The target is the Tir chaperone family protein CesT, from Pseudomonadota.

Target sequence: MYKKFDDLLNDLARSRPTEQSKDGRLFFFNEQPVALIPGEMEGVHWMDIHIELKRFHVDTLAAALKVLQANLEMGSSTPIPTWFAINDKTSKLVFINRLDWRYITAKVLEDHILRCIEQMGEALRTEGV

Starting binder sequence: MSEYLKELTRLLKKGTKKETVEFVEKHGFMLPPKSEESYRRMKEVLEQSVEGIIKWFRYRASQ

Predicted complex (target, then binder):
């Protein structure tokens, strides 16, 4: 569907406020900043969706090991590559989801991102991480 | 258990991503994957998780 990653982002920008950043493009979903970051390796193209969690900091090795364990448990049960990362500068926890951007519409992407934000809220209440 | 955590800690601090991923697969893989697709997803998640934690350690060590 899309030949260029920027074409998908321009379509999404018609419905969501956006800012350009150094490493990608930042979109706002009801005040939640969401970064969309393209990737490529060996001719395979993807997009990573980054959602930073405001209230979770990883300050110790023990906490980092718990993140690794949670990722292994989540990776065995989710249909799309999904994991928590650590912003190495701020130590904040980041929800990451990896998609092939070429075959989805901006509307599908928007709906998917809203579901990710909702799922993060549920996980936080039930101690999912 | 404590030997696993000691070696994992050493690898996260001083090892490579490849060494750390291989160690976790051999000793820390909790469940056999039910399908090849599930295995590939889990492997990708593991590789990304290890890379991120290593970067976090190295950044903080450089501060």
């Amino acid at each position: 569907m899309y030949k260029k990653f920027d074409d998908l982002l321009n379509d999404l920008a018609r419905s969501r406020p956006t800012e350009q950043s150094k490493d990608g493009r930042l979109f706002f979903f009801n005040e939640q900043p969401v970064a969309l970051i393209p990737g490529e390796m060996e001719g395979v193209h993807w997009m990573d969706i980054h959602i930073e969690l405001k209230r979770f900091h990883v300050d110790t090795l023990a906490a980092a090991l718990k993140v690794l364990q949670a990722n292994l448990e989540m990776g065995s049960s989710t249909p799309i590559p999904t994991w928590f990362a650590i912003n190495d500068k701020t130590s904040k926890l980041v929800f990451i989801n990896r998609l092939d951007w070429r075959y989805i519409t901006a509307k599908v992407l928007e709906d998917h991102i809203l579901r990710c934000i909702e799922q993060m809220g549920e996980a936080l209440r039930t101690e999912g991480v | 258990m404590s030997e696993y955590l000691k070696e994992l800690t050493r690898l996260l601090k001083k090892g490579t991503k490849k060494e750390t991923v291989e160690f976790v697969e051999k000793h820390g893989f909790m469940l056999p994957p039910k399908s090849e697709e599930s295995y590939r997803r889990m492997k990708e998640v593991l590789e990304q998780s290890v890379e991120g934690i290593i970067k976090w350690f190295r950044y903080r060590a450089s501060q």

All structures and outcomes described here are computed predictions, and none has been checked by experiment.

The first design substitutes S49→R in helix 3 of the binder and is predicted to bind more weakly than the start. Neither binder is placed reliably on the target, so contacts cannot explain the difference.

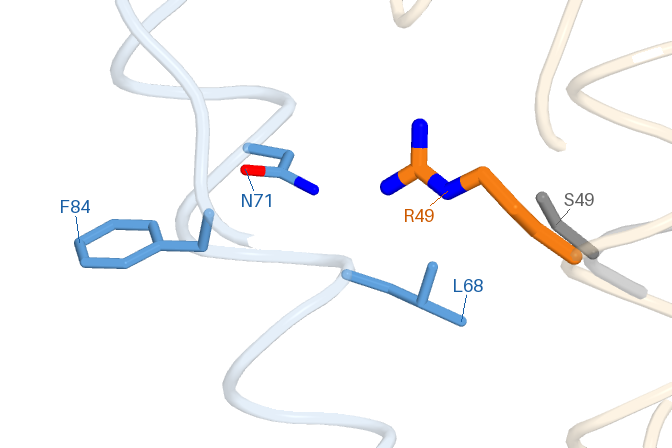
S49→R near target L68, N71 and F84, with the old binder overlaid on the new pose, the old side chain gray, the new one orange and target residues blue. Dashes in these pictures mark polar contacts in a single prediction; the discussion ignores those that don't recur across predictions.

L46→W, also in helix 3, comes out behind the start in the prediction. Tryptophan is much bulkier than leucine, but the binding geometry is too uncertain to say whether size is the cause.

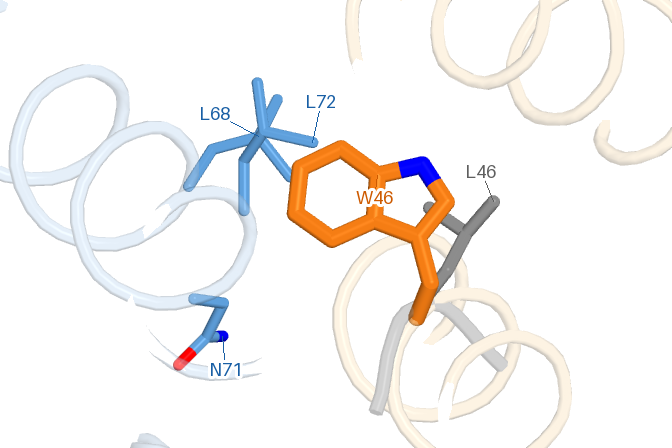
L46→W beside target L68, N71 and L72.

Combining M30→A in the binder's loop with M42→L in helix 3 gives a poorer predicted binder. There is again no dependable pose, and the effects of the two substitutions cannot be separated. The start remains the best design so far.

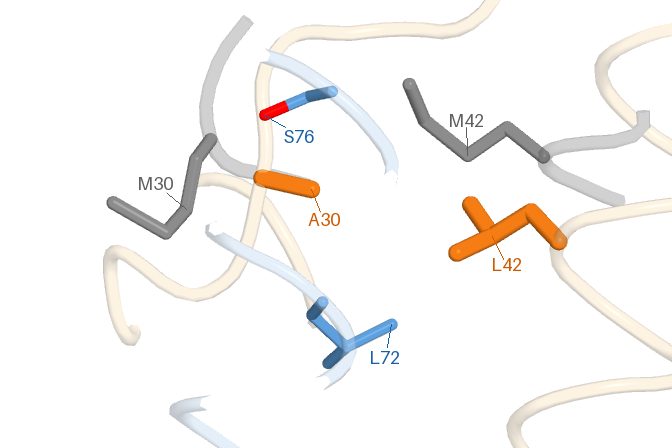
M30→A and M42→L near target L72 and S76, with the old binder overlaid on the new pose.

With F29→I in the loop, the design is predicted to bind far more tightly. The binder now takes a well-defined position, with a backbone hydrogen bond from its I29 to target Q69. Such a bond does not call for isoleucine in particular, so the benefit may come from removing an aromatic ring that hinders docking. F29→I is carried forward.

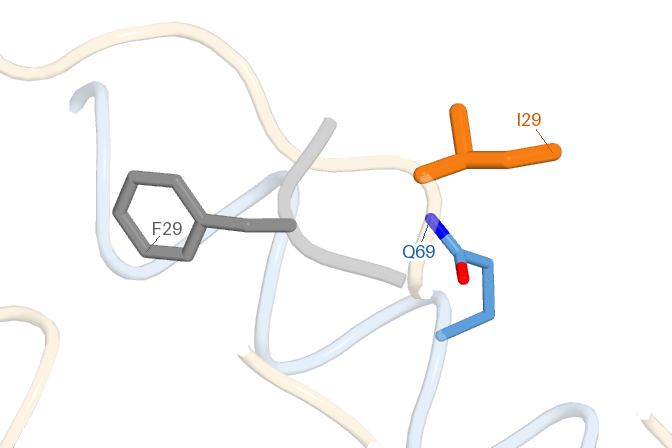
F29→I near target Q69, with the old binder overlaid on the new pose.

The loop substitution L31→P leaves predicted binding about level with the best design so far. The binder's leucine only grazes target S76, whereas proline rests against it. The closer fit brings no clear advantage, and leucine stays.

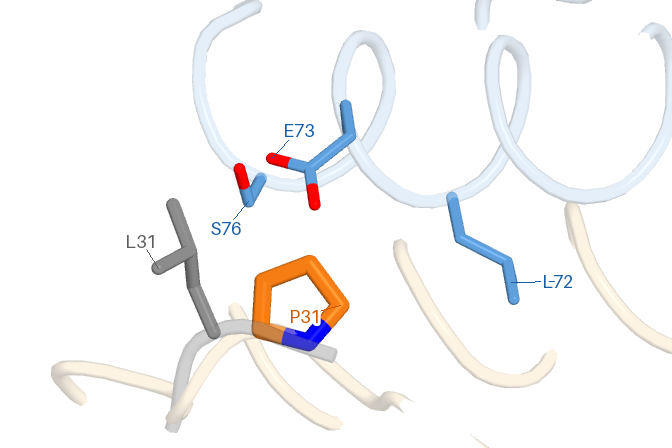
L31→P beside target L72, E73 and S76.

E44→L, in helix 3, makes a better predicted binder. The glutamate lies against target P81 and forms a salt bridge with target R98. Leucine gives up the charge pairing and packs against both residues, while binder V45 loses its contact with P81. A nonpolar side chain plausibly suits the proline ring and the aliphatic stretch of the arginine better than a carboxylate, which is costly to strip of water. E44→L is kept.

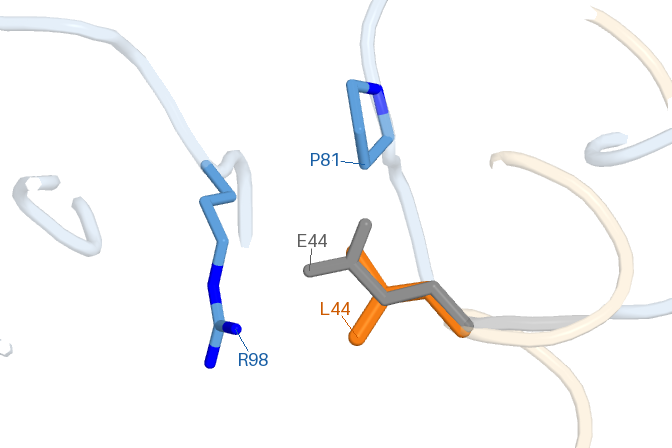
E44→L with target P81 and R98.

A design with L12→Y in helix 1 is predicted to bind more weakly than the best design so far. Leucine lightly brushes target L61 and L65, and tyrosine settles against L61. Elsewhere, binder R60 loses its hydrogen bond to the backbone of target D59, which may outweigh the local gain. The substitution is dropped.

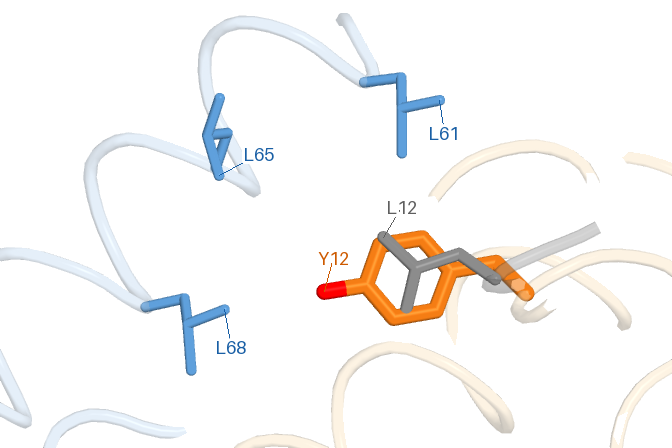
L12→Y near target L61, L65 and L68.

L5→E in helix 1 and G52→S in helix 3 together come out ahead in the prediction. Binder position 5 only skims target L65, before and after. Glycine at 52 has no lasting contact, but serine sits against target A85 and hydrogen-bonds to the backbone of target I86. Binder K13 also gains contact with target L61. The new bond to a target strand is a likely contributor, although neither substitution is tested alone. Both join the best design so far.

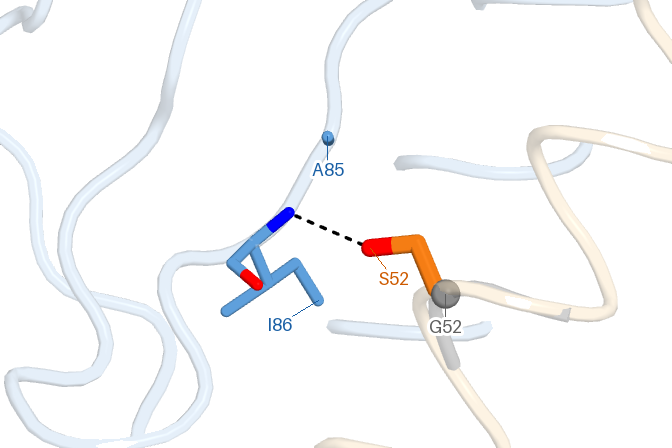
G52→S beside target A85 and I86.

On this background, L31→P makes little difference to predicted binding. Proline extends the loop's contact from target S76 to L72 and E73, and binder E5 and S49 gain packing against target L65 and N71, respectively. Meanwhile, binder L8 parts from target L68, and binder K13 from target L61. The gains and losses may cancel, and proline is not adopted.

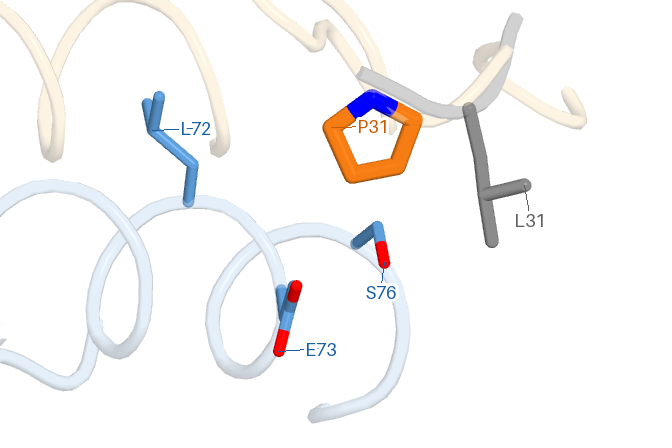
L31→P with target L72, E73 and S76.

The helix 3 pair M42→G and S49→N yields a far poorer predicted binder. In the best design so far, M42 lies across target L72, G75 and S76, and S49 hydrogen-bonds to target N71. After the substitutions, the binder can no longer be placed with confidence. Glycine removes a packing side chain and tends to destabilize helices, while asparagine may be too large for the serine's site. Either or both could be responsible.

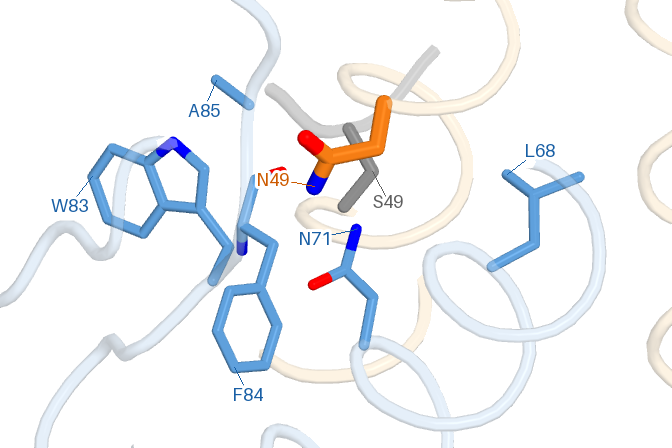
S49→N among target L68, N71, W83, F84 and A85.

V45→W, in helix 3, comes out far behind in the prediction. The binder's valine nestles against target N71 and W83, and with tryptophan no reliable pose remains. This suggests a tight space that cannot hold an indole ring. Valine is retained.

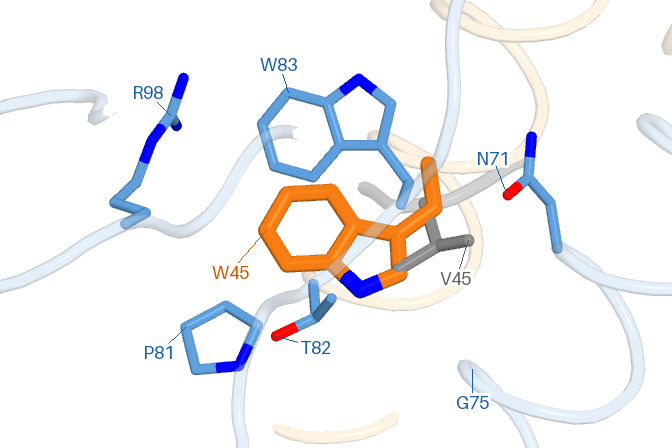
V45→W among target N71, G75, P81, T82, W83 and R98.

With L31→K in the loop, the design is predicted to bind about as tightly as the best design so far. Lysine leans on target S76 just as leucine does, probably with its charge left in solvent. It is not carried forward.

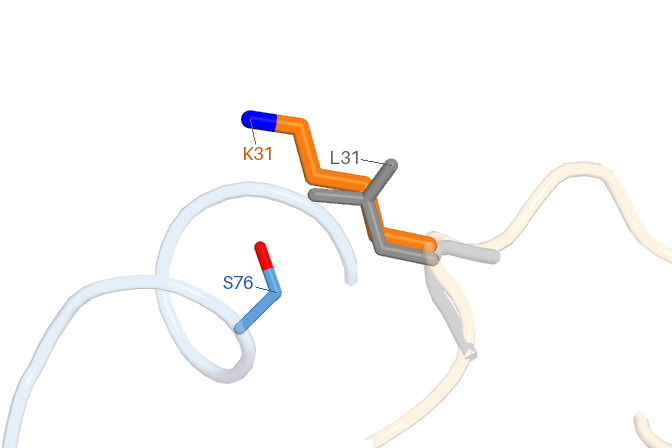
L31→K beside target S76.

S52→N in helix 3 comes out roughly even in the prediction. Asparagine preserves both the packing against target A85 and the hydrogen bond to the backbone of target I86, so either small polar residue seems able to fill this role. Elsewhere, binder E5 and S49 gain packing, while binder L8, K13 and W56 lose theirs against target L68, L61 and S91, respectively. Serine stays.

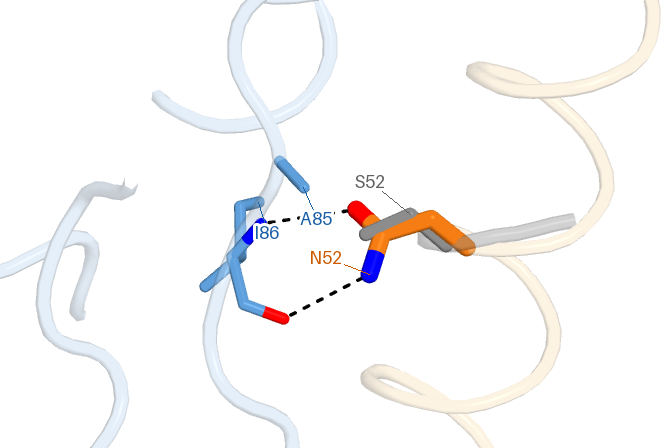
S52→N with target A85 and I86.

The loop substitution L31→S gives neither a better nor a poorer predicted binder. Contact with target S76 becomes faint, and in the binder's helix 1, E5 gains packing as L8 and K13 lose some. Leucine is retained, but since proline, lysine and serine all match it, this side chain appears to contribute little.

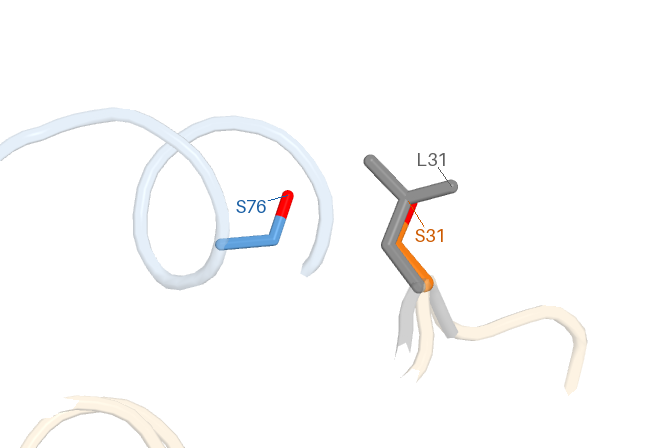
L31→S near target S76.

Predicted binding is also about unchanged by I29→N in the loop. The backbone hydrogen bond to target Q69 gives way to a glancing contact, and helix 1 makes the same trade as in the previous design. Neither that bond nor a hydrophobic side chain seems essential, which supports the inference that F29→I helps by removing phenylalanine. The binder keeps I29.

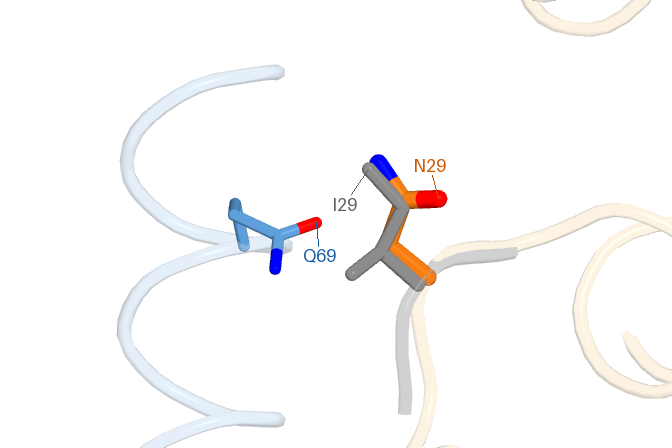
I29→N near target Q69.

A design carrying R41→L and W56→I, both in helix 3, is predicted to bind far more weakly. Binder R41 hydrogen-bonds to the backbone of target G75 and T78 and runs along the target loop from T78 to P81, whereas leucine meets target M74 and W83. Binder W56 sits among target V58, T60, L61, A64, I86, D88 and S91 and hydrogen-bonds to S91, whereas isoleucine reaches only target D59, D88 and S91. The whole binder shifts, and its helix 1 contacts rearrange. Both original residues look like anchors, though their separate shares of the loss are unknown.

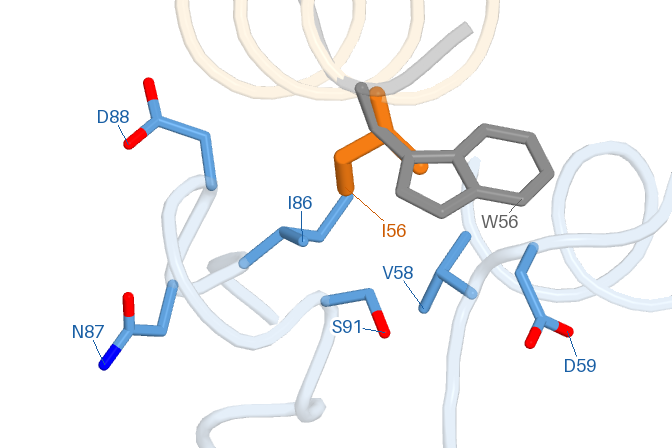
W56→I near target V58, D59, I86, N87, D88 and S91, with the old binder overlaid on the new pose.

V45→L with Q48→M, both in helix 3, falls behind the best design so far in the prediction. Leucine keeps the valine's contact with target W83 but exchanges target N71 for P81 and T82. Methionine lies against W83 as glutamine does, and binder L8 and K13 lose their contacts with target L68 and L61. Crowding at binder position 45 would agree with the V45→W result, but Q48→M may also contribute.

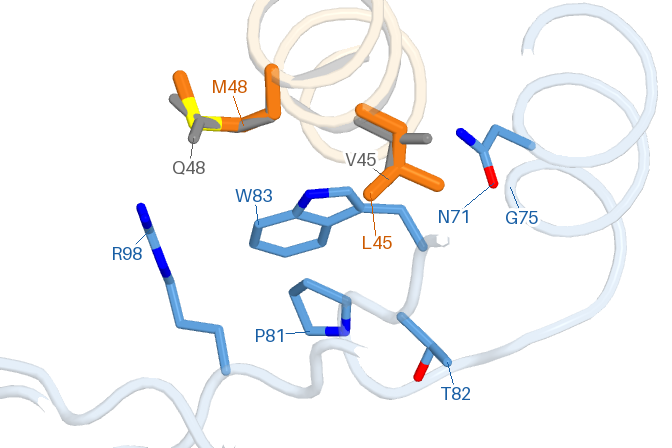
V45→L and Q48→M among target N71, G75, P81, T82, W83 and R98.

The best design of the series carries L5→E, F29→I, E44→L and G52→S. It has a confidently modelled interface and is predicted to bind far more tightly than the start.

Final binder sequence: MSEYEKELTRLLKKGTKKETVEFVEKHGIMLPPKSEESYRRMKLVLEQSVESIIKWFRYRASQ

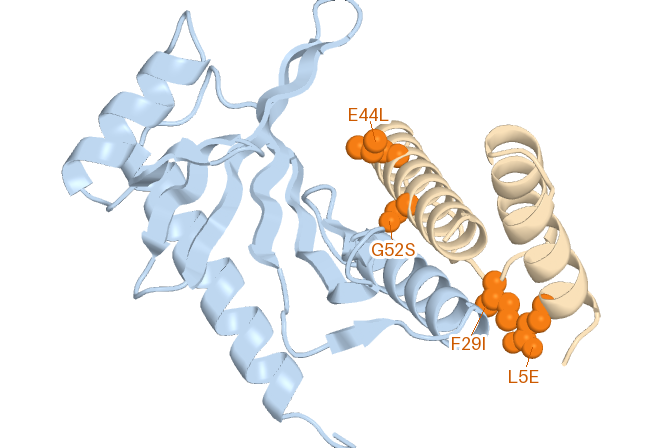
The final complex, with the target pale blue, the binder pale orange and the side chains that differ from the start as orange spheres.

Against this target, the predictions favor an interface carried mainly by the binder's helix 3. Near one end, R41 bonds to the target backbone at G75 and T78. Near the other, the large aromatic W56 fills the site around target L61, I86 and S91, and R60 bonds to the backbone of target D59. Between these ends, the favored binder has methionine at 42 against target L72, a nonpolar leucine at 44 against target P81 and R98, and a compact valine at 45 against target N71 and W83. Small polar residues add hydrogen bonds: serine at 49 to target N71, and serine or asparagine at 52 to the backbone of target I86.

In the binder's loop, position 31 tolerates varied side chains, and position 29 accepts isoleucine or asparagine. The predictions disfavor aromatic residues in the form of phenylalanine at 29, tyrosine at 12 and tryptophan at 45 or 46, as well as arginine at 49. They also argue against the paired replacements tried at binder R41 and W56, M42 and S49, M30 and M42, and V45 and Q48.